Interviewer: The target is ferredoxin: MSHENYQSIIETLHECMSTCNHCYDACLKEDNVKMMAQCIRLDRECADICAYLEQALGRGTPFVPELAQVCADICEACGTECKKHDHDHCQKCAEVCFKCAEECKKLAS

The starting nanobody, numbered sequentially like the target, is: QVQLVESGGGLVQAGGSLRLSCAASGSISFSYFAGWYRQAPGKQRELVAAIYSSGNLDYADSVKGRFTLSRDNAKNTVYLQMNSLKPEDTAVYYCNVLYSSNYWGQGTQVTVSS

Structure prediction before any mutation:
């Protein structure tokens, strides 16, 4: 209702948050956790900013361009890192993160 | 629904060159990611070279300065120019393009003999 113009991006943000949290947990379960360290860090950052932006949009934040740009940057970094790792959870995370980054860039512009 | 066709692999002497091609049935300019992975026998598949929607390029440390990734949007094709090839570059090379989903090629064998 109050976020009707944001429905599509809110759904994308929620999916991105959920996917990054799943990837975070799956990375911690990999045999070589040290190799996954940067992916783990960025998954957490990405999940957190996506969750925050979803909530902020629902509350009618006056800071949409600024928050969307930060979210886009973090999602792009997360997707880029996840593409380096040939695990199903990383490849899926990259899919969602790049889509989310693109939608956030549109919102920031 | 997107098909990727790889070509250009083969047997080459160390120090030689090969160019891999990956032709996509869909427009590659709409992809978030296009690039190449490789898998050597008994090893996990690793990212070799990538181009992102931003235009940024990324290379594995082991191939920097020797491999060059390029994209021809008019032909929907991604190229990997591999120069100064070494025996450790021997692997199956896989094209990968990410639209809304990941699409993978069938793999093309590159063998570098000493």
């Amino acid at each position: 209702m109050s976020h009707e113009n944001y429905q599509s991006i809110i759904e994308t943000l929620h999916e991105c948050m959920s996917t990054c949290n799943h990837c975070y947990d799956a990375c911690l379960k990999e045999d070589n956790v040290k190799m996954m360290a940067q992916c783990i860090r960025l998954d957490r950052e990405c999940a957190d900013i996506c969750a925050y932006l979803e909530q902020a949009l629902g509350r009618g934040t006056p800071f949409v361009p600024e928050l969307a740009q930060v979210c886009a940057d973090i999602c792009e970094a997360c997707g880029t890192e996840c593409k380096k790792h040939d695990h199903d959870h990383c490849q899926k995370c990259a899919e969602v993160c790049f889509k989310c980054a693109e939608e956030c860039k549109k919102l920031a512009s | 629904q997107v098909q990727l066709v790889e070509s250009g692999g083969g047997l080459v002497q160390a120090g030689g060159s090969l160019r891999l091609s990956c032709a996509a049935s869909g427009s590659i300019s709409f992809s978030y990611f296009a690039g190449w992975y490789r898998q050597a026998p008994g090893k996990q598949r690793e990212l070799v070279a990538a181009i992102y929607s931003s235009g940024n390029l990324d290379y594995a440390d082991s191939v920097k300065g020797r491999f060059t990734l390029s994209r021809d949007n008019a032909k929907n094709t991604v190229y990997l120019q591999m120069n100064s090839l070494k025996p450790e570059d021997t692997a199956v090379y896989y094209c990968n393009v990410l639209y809304s989903s990941n699409y993978w090629g069938q793999g093309t064998q590159v063998t570098v003999s000493s």

Designer: All structures and binding effects here come from prediction rather than measurement.

Interviewer: Take binder asparagine 102 to lysine, in CDR3. The asparagine hydrogen-bonds to target Lys83 and Glu95. Is predicted binding stronger or weaker?

Designer: Far weaker, so the starting design stays. No reliable pose emerges, though repulsion from target Lys83 is a plausible cause.

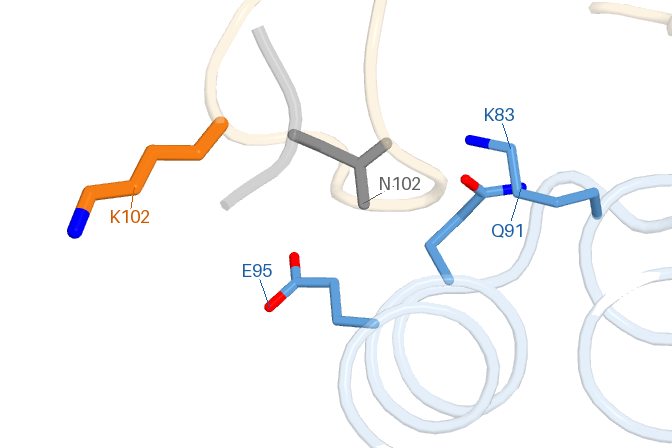
Asparagine 102 to lysine is overlaid on the earlier pose beside target Lys83, Gln91 and Glu95, with the old side chain gray, the new orange and the target blue. In every panel, a dashed line is a polar contact in that particular model; only those that persist from model to model count as bonds in the text.

Interviewer: In CDR2, take tyrosine 52 to leucine, serine 54 to histidine and aspartate 58 to glutamate. The tyrosine rests against target Thr80 and Phe98, while the serine grazes Glu76 and the aspartate Lys84. Is complex formation favoured or disfavoured?

Designer: Disfavoured in the prediction, so none is kept. Leu52 meets target Glu76 and Phe98, His54 hydrogen-bonds to target Glu102 and Lys105, and Glu58 touches target Thr80. Binder Asn102 loses its backbone bond to target Glu95, but no single substitution can be blamed.

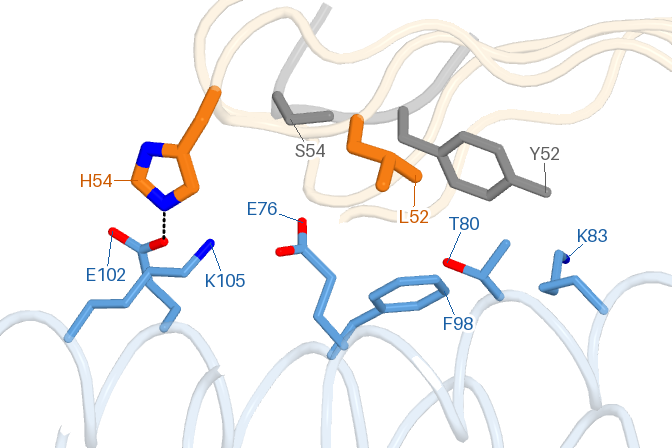
Tyrosine 52 to leucine and serine 54 to histidine appear with target Glu76, Thr80, Phe98, Glu102 and Lys105.

Interviewer: Phenylalanine 30 to asparagine changes a CDR1 residue with no steady target contact. It would impair recognition: true?

Designer: Not true; predicted recognition improves, making this the best design so far. Asn30 makes no steady contact either, but binder Tyr32 gains a hydrogen bond to target Glu102, suggesting an indirect effect through the loop.

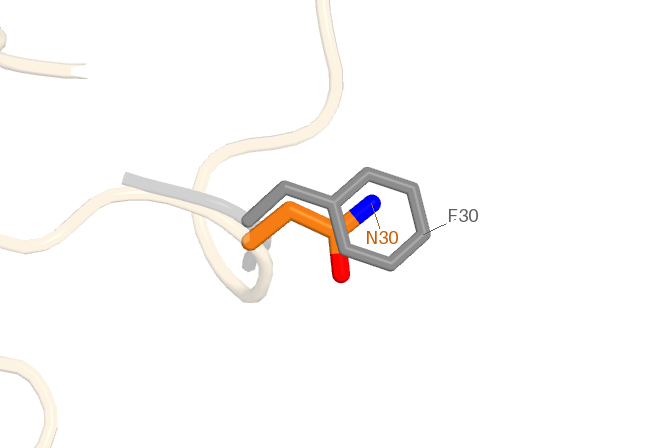
Phenylalanine 30 to asparagine appears with no target residue close enough to draw.

Interviewer: Consider leucine 98 to phenylalanine, in CDR3. The leucine lies against the target's Glu95 and Phe98. Stronger or weaker?

Designer: Far weaker, by prediction, so leucine stays. There is no trustworthy pose; the ring may be too bulky here.

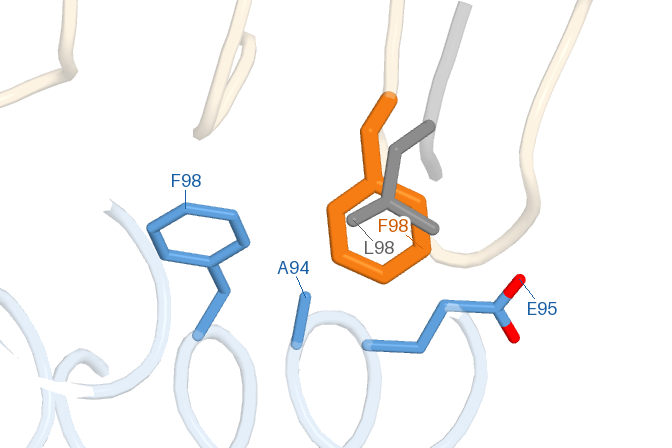
Leucine 98 to phenylalanine is shown with target Ala94, Glu95 and Phe98.

Interviewer: Now serine 29 to glutamate, tyrosine 52 to threonine and asparagine 102 to aspartate. The serine has no steady contact, the tyrosine touches target Thr80 and Phe98, and the asparagine bonds to target Lys83 and Glu95. Is the complex favoured or disfavoured?

Designer: Favoured in the model, and all three carry forward. Glu29 has no steady partner, Thr52 hydrogen-bonds to target Glu76, and Asp102 forms a salt bridge with target Lys83, despite the like-charged Glu95 nearby. Binder Phe33 reaches target Phe98, and binder Ser53 bonds to target Glu102 and Lys105. Binder Tyr32 loses its hydrogen bond, and binder Arg45 its packing against target Asp86. The new polar pairings may outweigh the losses, but credit belongs to the set.

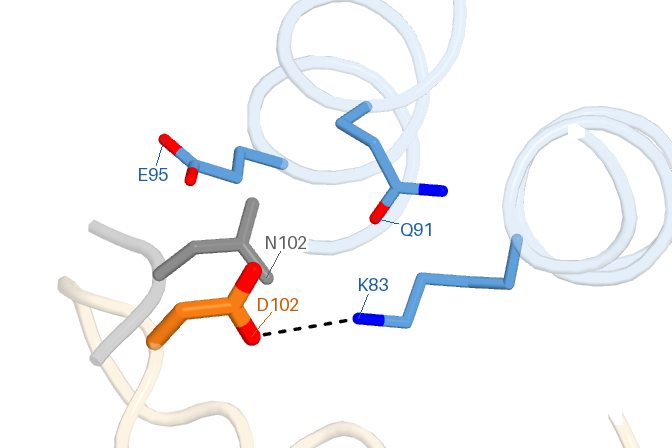
Asparagine 102 to aspartate is shown with target Lys83, Gln91 and Glu95.

Interviewer: Leucine 98 to valine shortens the side chain touching target Glu95 and Phe98. Recognition would suffer: true?

Designer: True, predicted recognition suffers greatly, and the variant is dropped. Valine only brushes target Phe98, probably lacking the reach. Binder Tyr37 gains packing against target Lys83, but binder Asn56 loses a hydrogen bond to target Glu76.

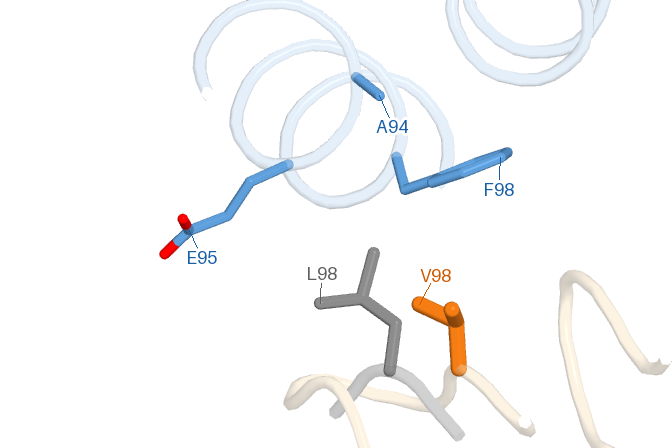
Leucine 98 to valine is shown with target Ala94, Glu95 and Phe98.

Interviewer: Leucine 98 to isoleucine keeps the size against those same target residues. Stronger or weaker?

Designer: Predicted binding is far weaker, so leucine remains. Isoleucine touches target Lys83, Glu95 and Phe98. Binder Tyr37 and Leu47 gain contacts with that lysine, while binder Asp102 loses its salt bridge to it. Branching nearer the backbone may rearrange this patch, so shape seems to matter alongside size.

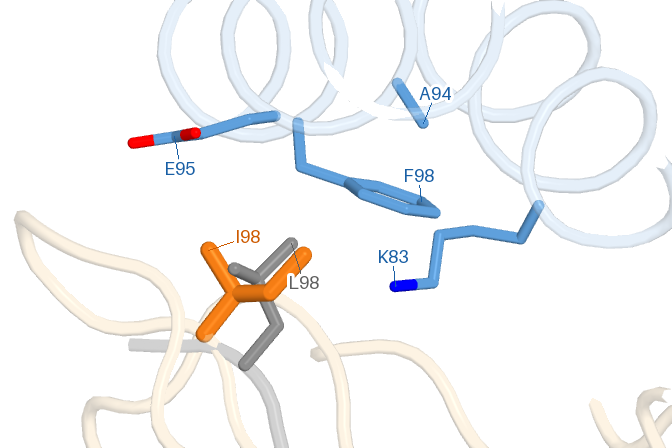
Leucine 98 to isoleucine is shown with target Lys83, Ala94, Glu95 and Phe98.

Interviewer: Combine tyrosine 32 to arginine, serine 54 to isoleucine and leucine 98 to tryptophan. On the target, the tyrosine covers Phe98, Lys99 and Glu102, the serine now bonds to Glu76 and Lys105, and the leucine meets Glu95 and Phe98. Is association favoured or disfavoured?

Designer: Strongly disfavoured, as computed, and nothing is kept. No dependable pose results. Tryptophan is a suspect, given the other replacements of binder Leu98, but this variant cannot separate the three.

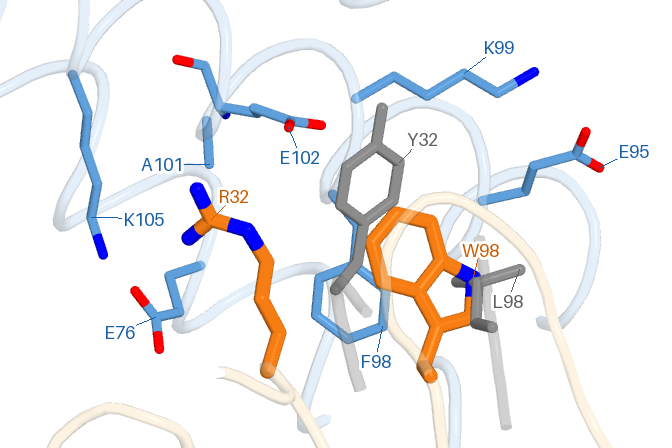
Tyrosine 32 to arginine and leucine 98 to tryptophan appear with target Glu95, Phe98, Lys99 and Glu102, among others.

Interviewer: Tyrosine 32 to aspartate replaces the ring lying on target Phe98, Lys99 and Glu102. It would impair recognition: true?

Designer: True, severely so in the prediction, and it is discarded. Asp32 still touches target Phe98 but sits near Glu102, which probably repels it. Binder Ser53 also loses its bond to that glutamate.

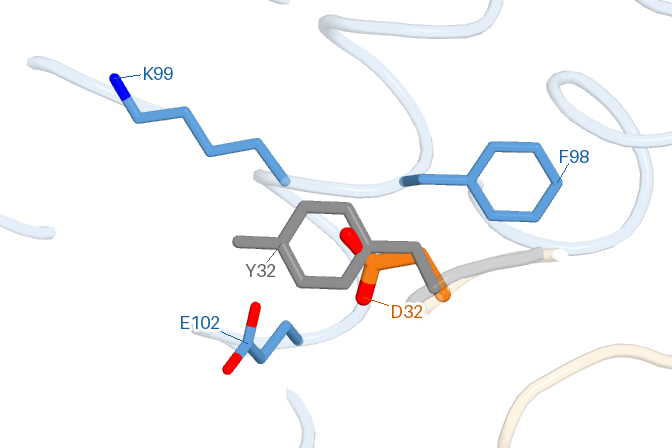
Tyrosine 32 to aspartate is shown with target Phe98, Lys99 and Glu102.

Interviewer: What about alanine 34 to isoleucine with serine 100 to glutamate? The alanine has no steady contact, and the serine just grazes target Glu95. Stronger or weaker?

Designer: Stronger, by prediction, giving the best design so far. Neither new residue steadily touches the target, so the contacts do not explain the gain.

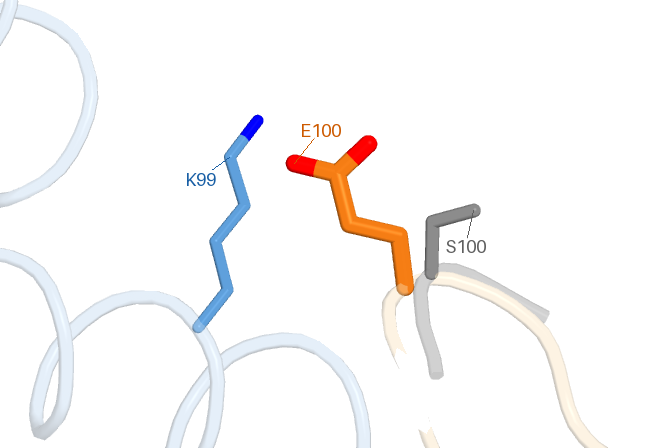
Serine 100 to glutamate is shown with target Lys99.

Interviewer: Take serine 54 to asparagine. The serine hydrogen-bonds to target Glu76 and Lys105, and its backbone also bonds to Glu76. Is complex formation favoured or disfavoured?

Designer: Disfavoured in the model, so serine stays. Asn54 bonds only to target Lys105, and binder Asn56 also lets go of target Glu76. The longer amide probably disturbs this network, although binder Arg45 regains packing against target Asp86.

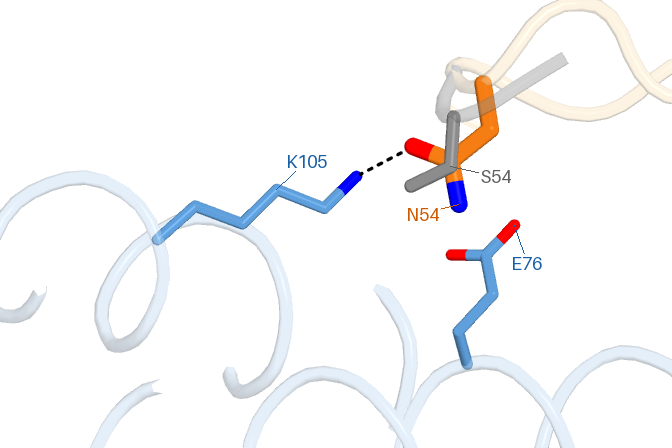
Serine 54 to asparagine is shown with target Glu76 and Lys105.

Interviewer: Pair serine 54 to aspartate with aspartate 58 to serine. Ser54 links target Glu76 and Lys105; Asp58 now touches target Thr80 and forms a salt bridge with Lys84. Recognition would be impaired: true?

Designer: True, as predicted, and neither is kept. Asp54 pairs with target Lys105 but lies near the negative Glu76 and Glu102. Ser58 has no steady contact, and binder Asn56 loses its bond to target Glu76. Repulsion and lost contacts could both contribute.

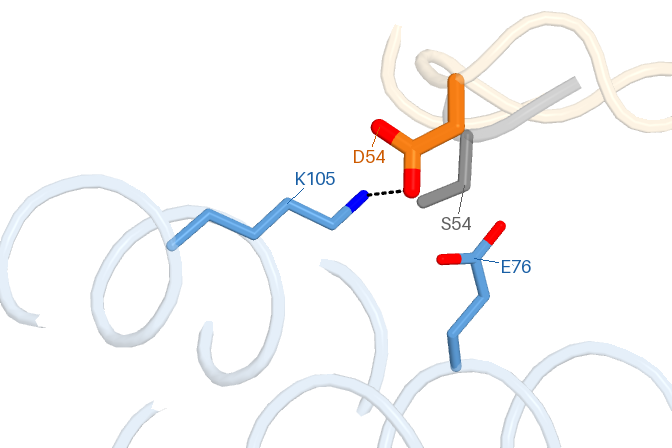
Serine 54 to aspartate is shown with target Glu76 and Lys105.

Interviewer: Asparagine 30 to serine changes a residue without a steady target partner. Stronger or weaker?

Designer: Neither; predicted binding is about equal, and Asn30 stays. Serine also lacks steady contact, so either small polar residue seems acceptable.

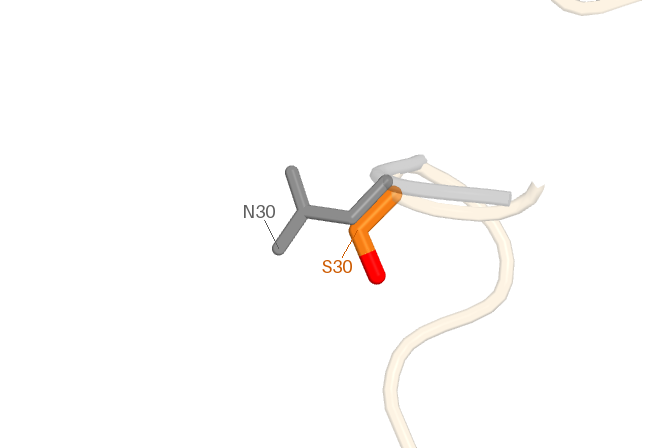
Asparagine 30 to serine appears with no target residue close enough to draw.

Interviewer: Consider tyrosine 32 to aspartate, serine 53 to alanine and serine 54 to leucine. Tyr32 covers target Phe98, Lys99 and Glu102. Both serines bond to target Lys105, with Ser53 also holding target Glu102 and Ser54 target Glu76. Is the complex favoured or disfavoured?

Designer: Heavily disfavoured in the prediction, so all are dropped. Asp32 sits near the like-charged target Glu102, which Ala53 touches. Leu54 contacts target Glu76, Ala101 and Lys105, with a backbone bond to the lysine. Binder Arg45 loses its salt bridge to target Asp86. Repulsion and the missing hydroxyls are plausible causes, in unknown shares.

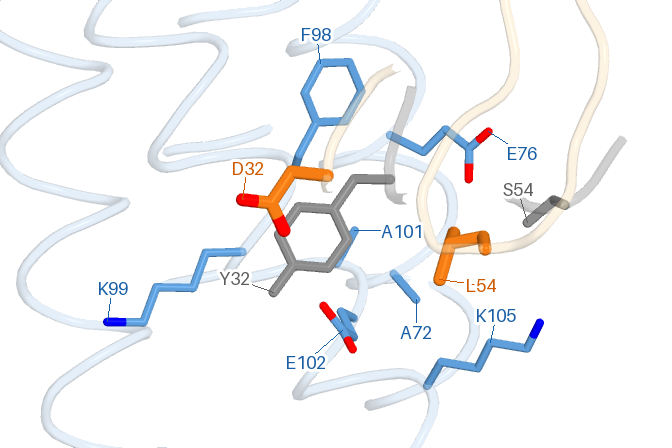
Serine 54 to leucine and tyrosine 32 to aspartate appear with target Glu76, Phe98, Ala101, Glu102 and Lys105.

Interviewer: Serine 54 to glycine removes the side chain bonded to target Glu76 and Lys105. It would impair recognition: true?

Designer: True; predicted recognition falls sharply, and serine stays. Glycine hardly reaches either partner. The hydroxyl probably matters, and glycine may also loosen the loop.

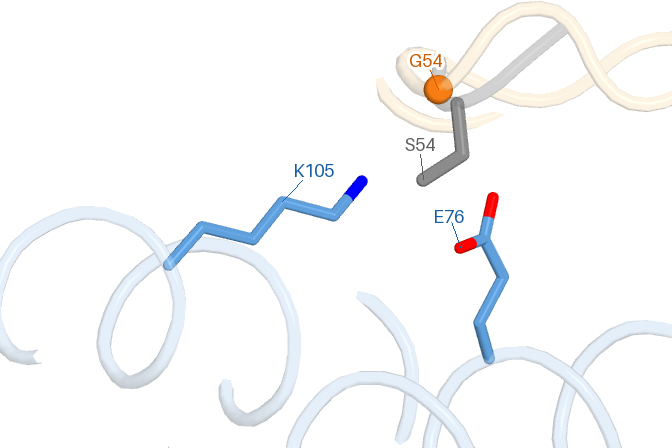
Serine 54 to glycine is shown with target Glu76 and Lys105.

Interviewer: Take tyrosine 32 to arginine alone, replacing the ring against target Phe98, Lys99 and Glu102. Stronger or weaker?

Designer: Stronger in the model, and it is kept. Arg32 still lies against target Phe98 and Lys99 and adds a salt bridge to Glu102, although binder Ser53 loses its bond there. Arginine's long chain likely preserves packing while supplying a complementary charge. Its earlier companions, Ile54 and Trp98, therefore look the likelier culprits in that combination.

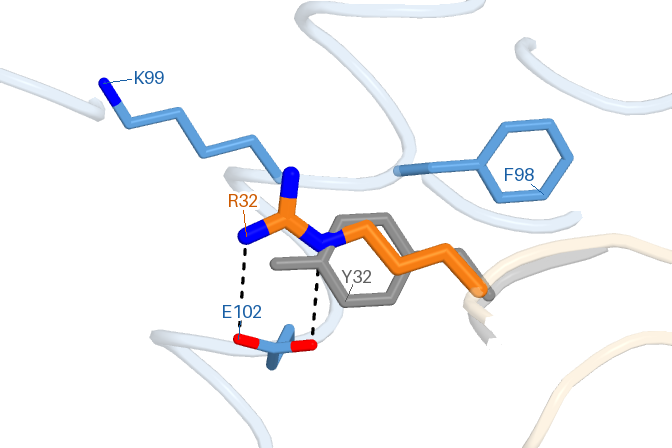
Tyrosine 32 to arginine is shown with target Phe98, Lys99 and Glu102.

Interviewer: Which design is best overall?

Designer: That variant, which has a confidently modelled interface and is predicted to bind far better than the start. It carries Glu29, Asn30, Arg32, Ile34, Thr52, Glu100 and Asp102: QVQLVESGGGLVQAGGSLRLSCAASGSIENSRFIGWYRQAPGKQRELVAAITSSGNLDYADSVKGRFTLSRDNAKNTVYLQMNSLKPEDTAVYYCNVLYESDYWGQGTQVTVSS

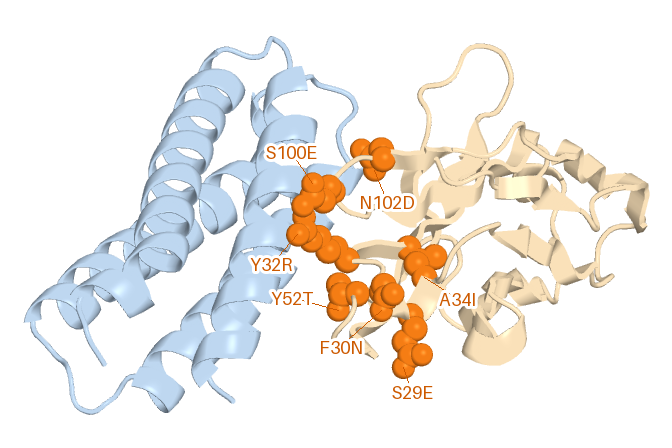
The whole complex shows the target in pale blue and the binder in pale orange, with changed side chains as orange spheres.

Interviewer: What does this target want from a binder?

Designer: The predictions favour leucine at binder position 98 against target Glu95 and Phe98, with binder Phe33 sharing that aromatic partner. Around them, they favour matched charges: binder Arg32 with target Glu102, Asp102 with target Lys83, Asp58 with target Lys84 and Arg45 with target Asp86. Of these, only Arg32's benefit is isolated. Small polar CDR2 residues, Thr52, Ser53, Asn56 and especially Ser54, suit the patch formed by target Glu76 and Lys105, while binder Tyr37 and Asn96 hydrogen-bond to target Lys83.

On the binder, the predictions argue against aromatic or beta-branched residues at 98, aspartate at 32, lysine at 102, and enlarging or removing the side chain at 54.